# Antibody substitutions against a bacterial DUF1971 protein

A tyrosine on a strand near the target's N terminus offers a binder both an aromatic ring to lean on and backbone groups for hydrogen bonding. The target is a bacterial DUF1971 domain-containing protein, and the binder is an antibody Fv. All structures and outcomes here are computed, and none is measured.

Target sequence: MVLPYCSTPIFDEVTLPAALRSEHHTKAGVWGVIRVIEGRLKLTYLDPASEVILTPERSGLVLPEQPHFVEPLGAMRMQVDFYDQQPSL

Starting design: VH: QVQLVQSGAEVKKPGSSVKVSCKASGYIFDYDYISWVRQAPGQGLEYLGIIMPELDWTNYNEKFKGRVTITADKSTSTAYMELSSLRSEDTAVYYCARIRRRDSRSNDKKAVWGQGTMVTVSS VL: DVVMTQSPLSLPVTLGQPASISCRSSQSILTSNGNIRLYWFQQRPGQSPRRLIYKASNRASGVPDRFSGSGSGTDFTLKISRVEAEDVGVYYCMQFDNTSLTFGQGTKLEIK

Here is the predicted structure of the unmutated complex.
């Protein structure tokens, strides 16, 4: 079983840092899994461009160095888990 | 080699404010959390709040919300805690502590506590 | 809100004998990603706290192997296999939920 090596705080639509709402990426060798605990969050990938709506039932995978950002779709709570190897969703 | 050095002791009057500094060295300051914890004489440890400098994100113990402000200056690797509207019950030793984002399995780079700053509030 | 409850709060021990300290959380502290961020600290008289155990069972560097941590879910234990005079102090459990810290009340260990 692959486990994350660390996670962010739980953020809501008020506390979600501005850095996560604009284009960013993980370091080389680091995968992210964006988990929605409550509500909805839009995940936008930039290369190639695509979008997905995240919910408690649908997490978002971010590949190493993959540019992306997120936007709350109303009230929500979310957390990001970081991995040193590719996780299973 | 990891070190947190706090500012010196303070004596304050009720109703005033205090700002304690915590200068970090020996690790990447921005990445890990800095938490502030206090200990009144003869009492246990009490959480005040926490900052993640990388994201400029803070969280506060609800008991102190409205009176405590935690900030960080990444250019000097220094965290600050300011407590306002001081009362005699705020007399305590105030600690900063590094909380790792990633706990290490084989590495002894660990949470480090500052030496403490005594704040005495007396009329 | 998570509450951490330590037992006993006062622990007199004869030199060379074992000691055991319990820490119980009001909720499971296993994070949704499977990590347990449960710590034990030692505070000797007049000093800052010192980390003994991280992730419930991992000994920090420089901590003697007579200290061990165990537990999961809501029940956690710190054990000292043979108490030495230098072990006098107050022991705290603490959990970190990636957002805030919560401490137990402390257990004062004394040599009787």
């Amino acid at each position: 079983m692959v486990l994350p090596y660390c996670s962010t705080p739980i953020f809501d639509e008020v506390t979600l840092p501005a850095a996560l709402r604009s284009e960013h990426h993980t370091k080389a060798g680091v995968w992210g899994v964006i988990r929605v605990i409550e509500g909805r969050l839009k995940l936008t990938y930039l290369d190639p461009a695509s979008e997905v709506i995240l919910t408690p039932e649908r997490s978002g995978l971010v590949l190493p160095e993959q540019p992306h950002f997120v936007e709350p779709l109303g009230a929500m709570r979310m957390q990001v888990d970081f991995y040193d190897q590719q996780p299973s969703l | 080699q990891v070190q947190l050095v706090q500012s010196g002791a303070e004596v304050k009057k009720p109703g005033s404010s205090v700002k304690v500094s915590c200068k970090a060295s020996g690790y990447i300051f921005d990445y890990d959390y800095i938490s502030w914890v206090r200990q009144a004489p003869g009492q246990g440890l009490e959480y005040l709040g926490i900052i993640m400098p990388e994201l400029d994100w803070t969280n506060y113990n609800e008991k102190f919300k409205g009176r405590v402000t935690i900030t960080a200056d990444k250019s000097t690797s220094t965290a600050y805690m300011e407590l306002s509207s001081l009362r005699s019950e705020d007399t305590a030793v105030y600690y900063c502590a590094r909380i790792r984002r990633r706990d290490s399995r084989s590495n002894d780079k660990k949470a480090v506590w500052g030496q403490g700053t005594m704040v005495t509030v007396s009329s | 809100d998570v509450v951490m409850t330590q037992s006993p709060l006062s622990l007199p021990v004869t030199l060379g004998q074992p000691a055991s300290i319990s820490c119980r959380s009001s909720q499971s502290i296993l994070t949704s990603n499977g990590n347990i961020r449960l710590y034990w600290f030692q505070q000797r008289p007049g000093q800052s706290p010192r980390r003994l155990i991280y992730k419930a069972s991992n000994r920090a560097s420089g901590v003697p192997d007579r200290f061990s941590g165990s537990g999961s879910g809501t029940d956690f234990t710190l054990k000292i296999s043979r108490v030495e005079a230098e072990d006098v102090g107050v022991y705290y459990c603490m959990q970190f939920d990636n957002t805030s810290l919560t401490f137990g009340q402390g257990t004062k260990l004394e040599i009787k």

H: and L: mark the binder's heavy and light chains, each numbered sequentially; residues without a prefix belong to the target. Each trial is compared with the parent sequence, the best design up to that point.

## Trial 1

What does H:W57M do in CDR-H2?

Prediction: A large loss. The tryptophan rests against target P9 and F11, whereas the methionine variant cannot be placed reliably on the target. A broad aromatic face probably suits these two rings better than a thin, flexible side chain.

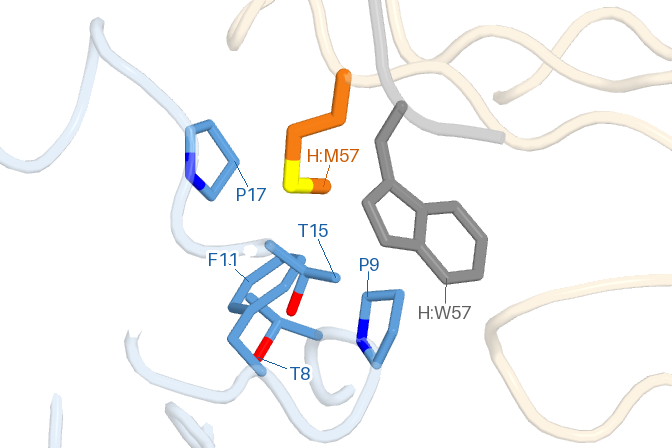
H:W57M is shown with the old side chain in gray, the new one in orange and target residues, including P9, F11 and P17, in blue. Only one of the repeated predictions is pictured each time, with dashes for its possible hydrogen bonds; a bond that most other predictions lack is treated as absent in the text.

## Trial 2

How does H:M52V + H:R102T + L:N98V fare?

Prediction: It ranks about level with the parent sequence. H:V52 gives up methionine's contact with P9, while L:V98 settles against that proline, which the asparagine only grazed. H:T102 meets L3 in place of arginine's packing on Y5 and salt bridge to D84. The pose shifts, so lost and new contacts may offset one another.

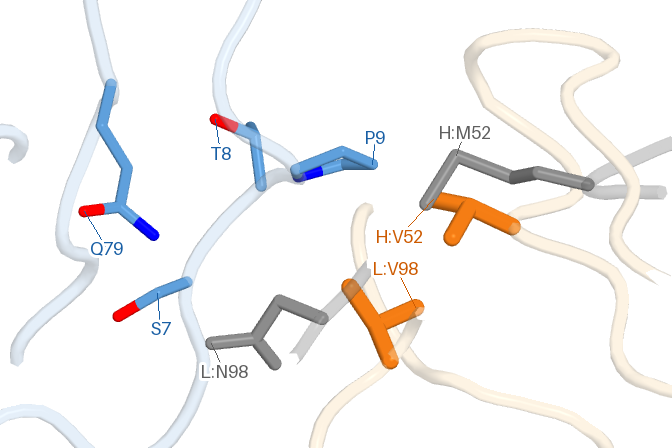
L:N98V and H:M52V appear with target S7, T8, P9 and Q79.

## Trial 3

What follows from L:N33I in CDR-L1?

Prediction: Little change. The asparagine lies against P4 and D81 and hydrogen-bonds to S7 and D81; isoleucine merely brushes L3. Those polar contacts appear dispensable.

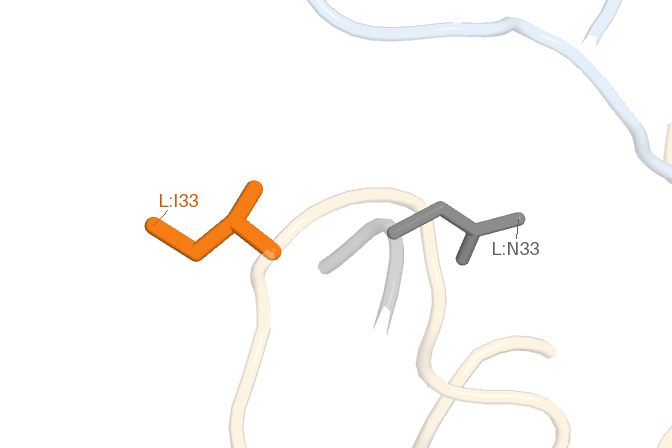
L:N33I is shown with the old binder laid onto the new pose and no target residue close enough to draw.

## Trial 4

What is the effect of H:R102Y in CDR-H3?

Prediction: The variant ranks far worse. Arginine lies along Y5 and pairs with the negative charge of D84, but with tyrosine no dependable pose emerges. Threonine is tolerated here within the combination of trial 2, so the rigid ring may be a problem beyond the missing charge.

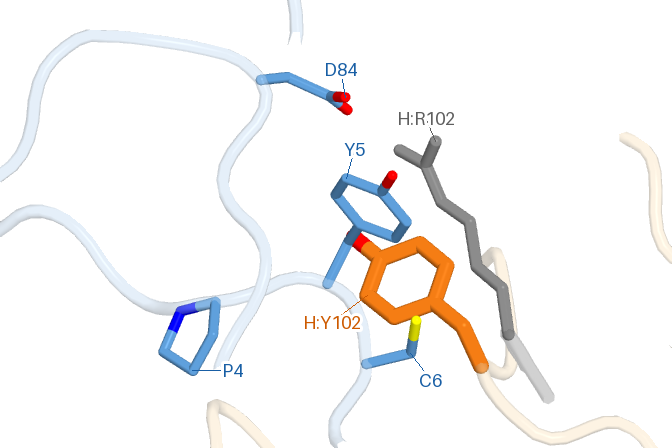
H:R102Y is laid onto the earlier pose beside target P4, Y5, C6 and D84.

## Trial 5

How does H:Y31G in CDR-H1 compare?

Prediction: Essentially a tie. The tyrosine only skims Y5 and C6, and glycine makes no lasting contact, while L:S32 adds a hydrogen bond to Q79. In this pose the ring seems to contribute little.

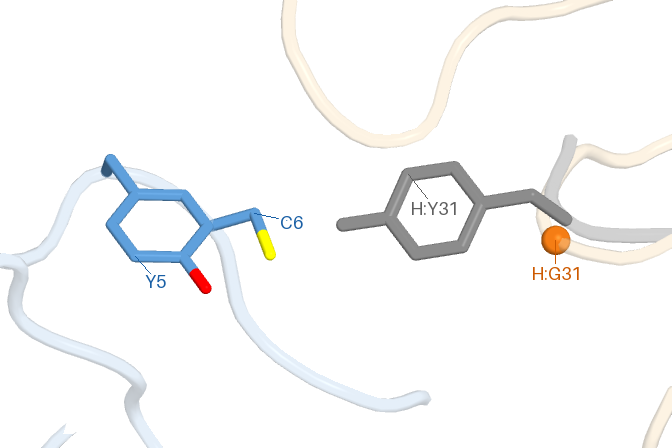
H:Y31G is drawn with target Y5 and C6.

## Trial 6

What happens with L:N98P in CDR-L3?

Prediction: The loss is large. The asparagine makes only glancing contact with S7, T8, P9 and Q79, yet the proline variant has no trustworthy placement. Such light contacts do not explain the result; proline may distort the loop by restricting its backbone and removing an amide hydrogen.

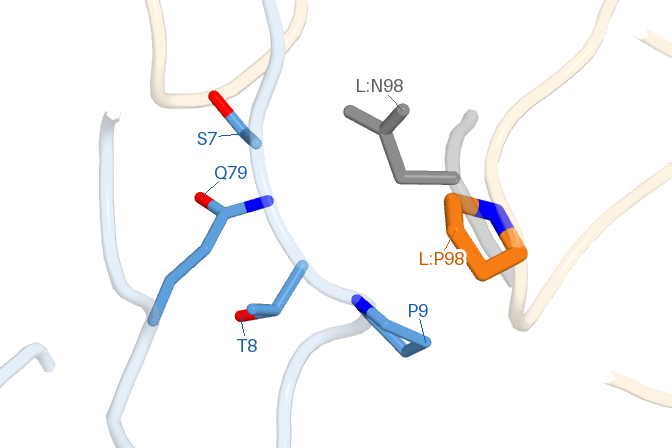
L:N98P is laid onto the earlier pose near target S7, T8, P9 and Q79.

## Trial 7

Where does H:Y31W + H:M52Y + L:N33L rank?

Prediction: Far worse than the parent sequence. Beforehand, H:Y31 brushes Y5 and C6, H:M52 touches P9, and L:N33 hydrogen-bonds to S7 and D81. Afterward, the pose is too uncertain to assign contacts. The larger aromatic side chains may crowd the interface, but no single substitution can be blamed.

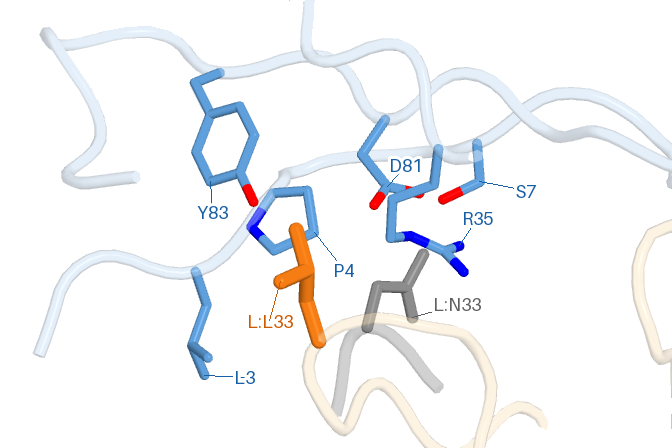
L:N33L is laid onto the earlier pose among target residues including P4, S7, R35 and D81.

## Trial 8

What comes of H:E54D + H:R101L + L:N33Y?

Prediction: A large gain, and all three substitutions enter the parent sequence. H:D54 hydrogen-bonds to target H24, where the longer glutamate had no stable partner. H:L101 grazes only Y5, whereas arginine also grazed C6 and F82. L:Y33 gives up the asparagine's contacts with P4, S7 and D81.

The pose shifts too: H:D30 forms a salt bridge with K27, H:Y31 meets T26, and H:R102 loses its bridge to D84. Engaging the target from H24 to K27 may account for the gain, though the credit belongs to the combination.

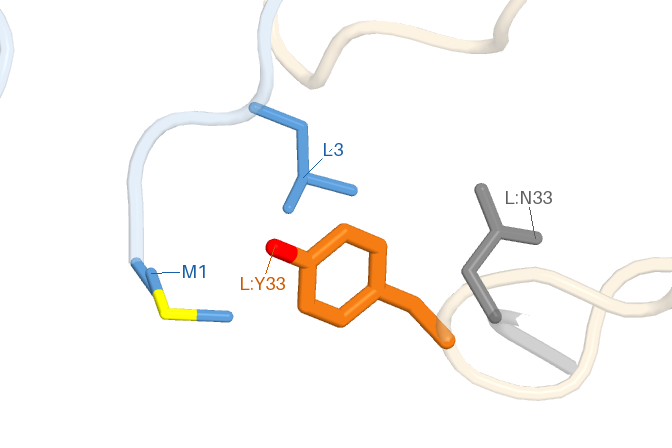
L:N33Y appears near target M1 and L3, with the old binder laid onto the new pose.

## Trial 9

What does H:R105P do in CDR-H3?

Prediction: The ranking hardly moves. Arginine touches M1 and hydrogen-bonds to its backbone. Proline does neither, and H:L55 also loses contact with P17. Chain ends are often mobile, which may make a hold on M1 worth little.

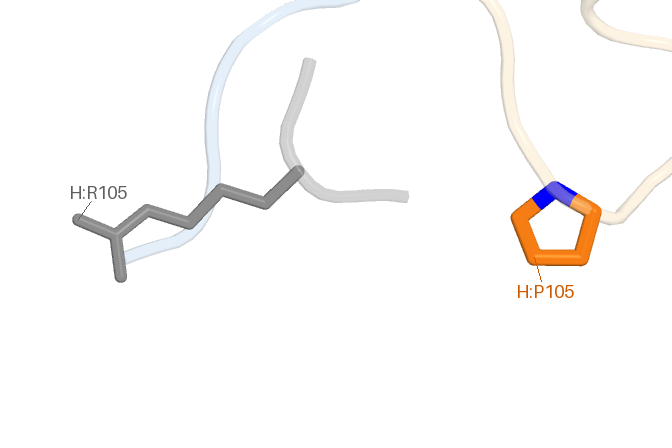
H:R105P is shown with the old binder laid onto the new pose and no target residue within drawing range.

## Trial 10

How does H:D32S in CDR-H1 fare?

Prediction: It ranks far better and is carried forward. Aspartate and serine both just skim Y5 and C6, so the visible changes lie elsewhere. The backbone of H:D30 now hydrogen-bonds to Y5, and H:L101 both packs against Y5 and bonds to it backbone to backbone. Meanwhile, K27 loses its salt bridge with H:D30 and its contacts with H:Y31. A small, neutral side chain may let these loops settle around Y5 without the cost of burying a charge.

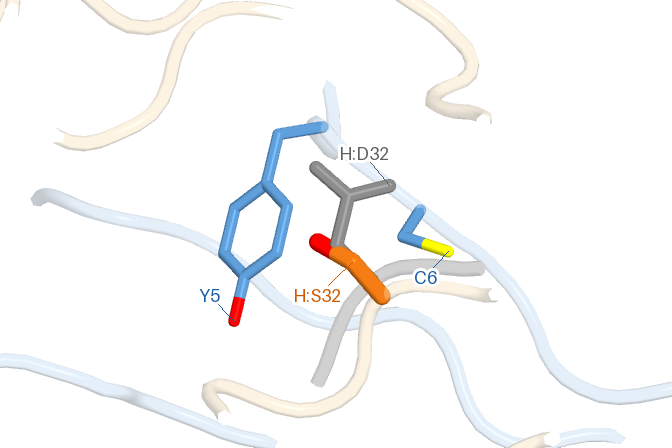
H:D32S is drawn beside target Y5 and C6.

## Trial 11

What is the effect of H:R102Y + H:S104R + L:I36T?

Prediction: A large loss. In the current parent sequence, H:R102 hydrogen-bonds to the L3 backbone, lies against Y5 and again bridges to D84. Tyrosine instead sits against S7 and P9. H:R104 brushes L3 and P4 where serine brushed D84, and neither L:I36 nor L:T36 holds the target. Given trial 4, H:R102Y is the likeliest cause, although it is not isolated here.

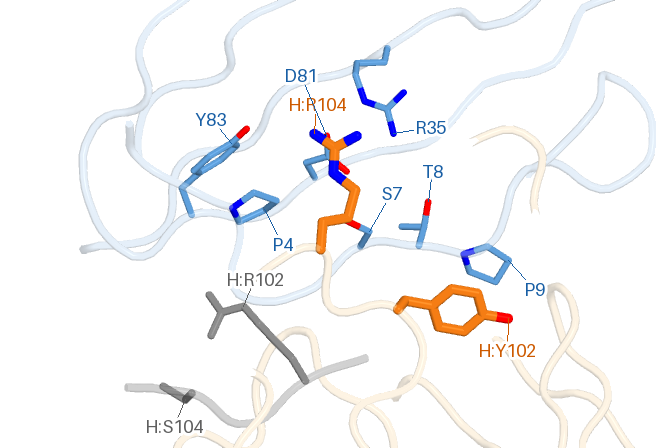
H:R102Y and H:S104R appear with target residues including P4, S7 and P9, with the old binder laid onto the new pose.

## Trial 12

Where does L:Y33M rank?

Prediction: About even with the parent sequence. There the tyrosine leans on R35 and hydrogen-bonds to it, whereas methionine only grazes P4 and D81. As in trial 3, this light-chain position seems able to give up its contacts at little cost.

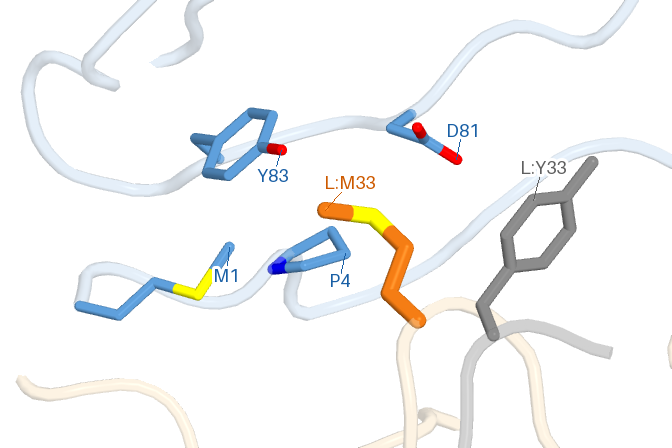
L:Y33M is shown near target M1, P4, D81 and Y83, with the old binder laid onto the new pose.

## Trial 13

What follows from H:F29G in CDR-H1?

Prediction: No appreciable change. Both residues make only faint contact with K27, and H:Y27 comes to rest against that lysine in the variant. The phenyl ring appears unnecessary for the interface.

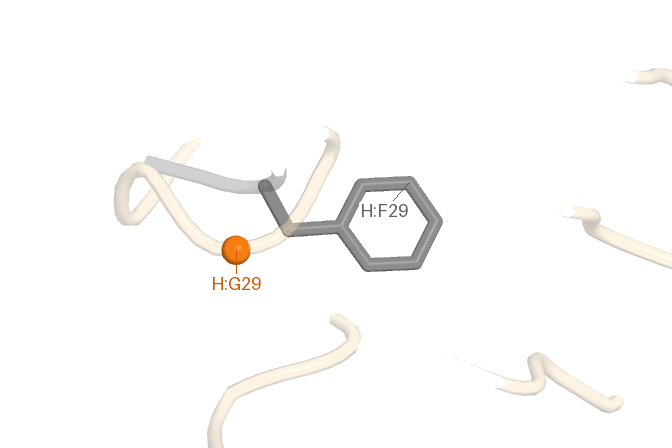
H:F29G is shown with no target residue near enough to draw.

## Trial 14

How does H:Y33L in CDR-H1 compare?

Prediction: It ranks worse. This heavy-chain tyrosine spans C6, S7 and P9 and hydrogen-bonds to the S7 backbone. Leucine keeps only C6, and a new contact between H:K109 and D84 does not make up the difference. The site probably favors the reach of the ring and its polar hydroxyl.

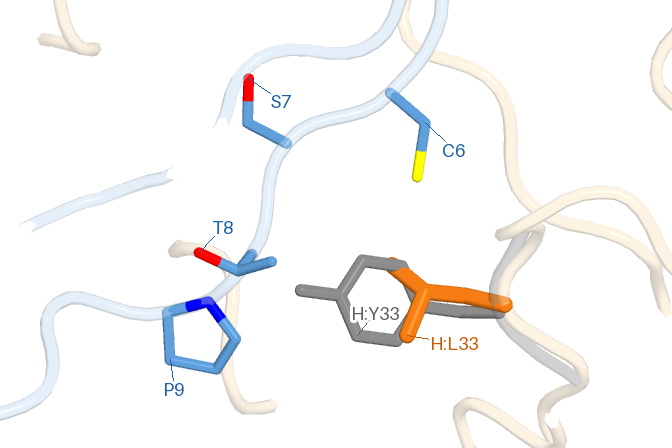
H:Y33L is drawn with target C6, S7, T8 and P9.

## Trial 15

What does H:Y31G do in the current parent sequence?

Prediction: This time it brings a large loss. The tyrosine now nestles against T26, V30 and F82 and hydrogen-bonds to the backbone of target H25; glycine scarcely reaches C6 and F82. The same substitution is neutral in trial 5, where the ring is hardly engaged. Its value appears to depend on the pose set by the rest of the binder.

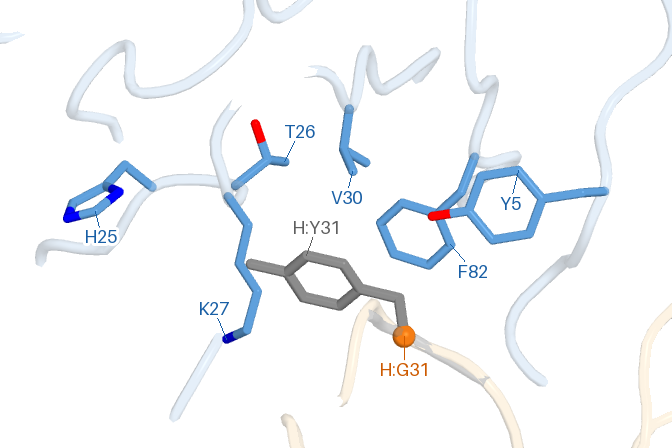
H:Y31G appears among target residues including H25, T26, V30 and F82.

## Trial 16

What happens with H:S104R in CDR-H3?

Prediction: A gain, and the substitution is kept. Serine only just reaches D84, whereas arginine lies against both Y5 and D84. The backbone of H:F29 adds a hydrogen bond to K27, while H:R100 and H:L101 stop packing against Y5. A long, positive side chain plausibly suits a ring beside an acid, although no salt bridge is modelled for it. The result also suggests that H:S104R is not by itself responsible for the loss in trial 11.

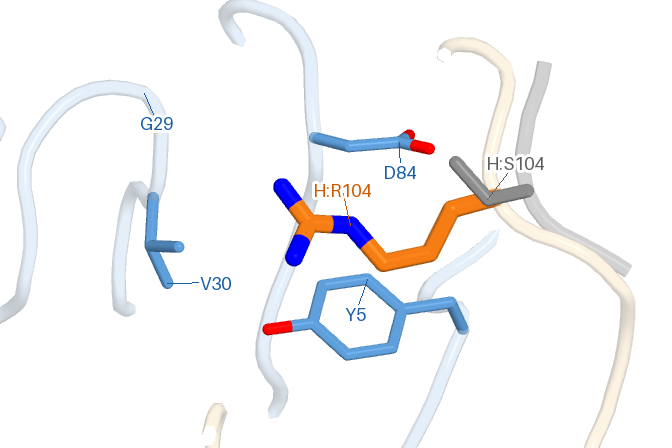
H:S104R is drawn with target Y5, G29, V30 and D84.

## The resulting design

The best design carries H:D32S + H:E54D + H:R101L + H:S104R + L:N33Y. It ranks far better than the start, and its interface is predicted with confidence.

Final sequence: VH: QVQLVQSGAEVKKPGSSVKVSCKASGYIFDYSYISWVRQAPGQGLEYLGIIMPDLDWTNYNEKFKGRVTITADKSTSTAYMELSSLRSEDTAVYYCARIRLRDRRSNDKKAVWGQGTMVTVSS VL: DVVMTQSPLSLPVTLGQPASISCRSSQSILTSYGNIRLYWFQQRPGQSPRRLIYKASNRASGVPDRFSGSGSGTDFTLKISRVEAEDVGVYYCMQFDNTSLTFGQGTKLEIK

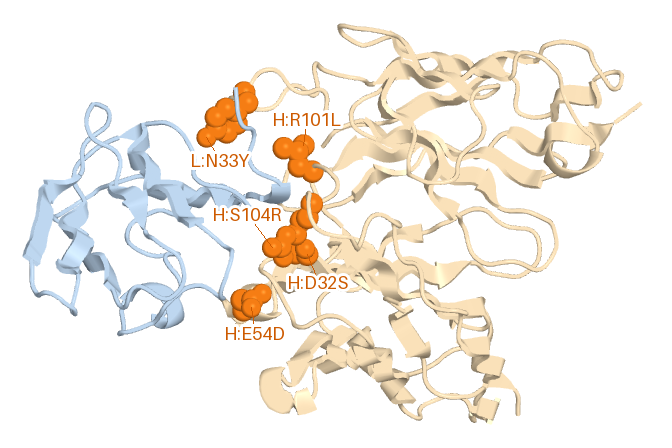
The whole final complex shows the target in pale blue, the binder in pale orange and the side chains that differ from the start as orange spheres.

## What this target wants from a binder

The predictions favor an interface carried mainly by the heavy chain, with aromatic side chains at three positions. In the final model, H:Y31 lies against T26, K27, V30 and F82, H:Y33 against C6, S7 and P9, and H:W57 against P9 and F11. H:M52 and H:L55 add nonpolar contacts, though neither is tested alone.

Around Y5 and D84, the predictions favor the long, positive side chains of H:R102 and H:R104. They also prefer small, neutral H:S32 to aspartate, a change accompanied by hydrogen bonds to Y5 from the backbones of H:D30 and H:L101. H:D54, which ends up paired with K27, is supported only as part of a set with H:L101 and L:Y33.

The predictions argue against tyrosine in place of H:R102, proline in place of L:N98, and removing an engaged ring at H:Y31, H:Y33 or H:W57. They are more permissive at H:F29, H:R105 and L:Y33, at least in the parent sequences tested, and that tolerance is worth rechecking whenever the pose changes.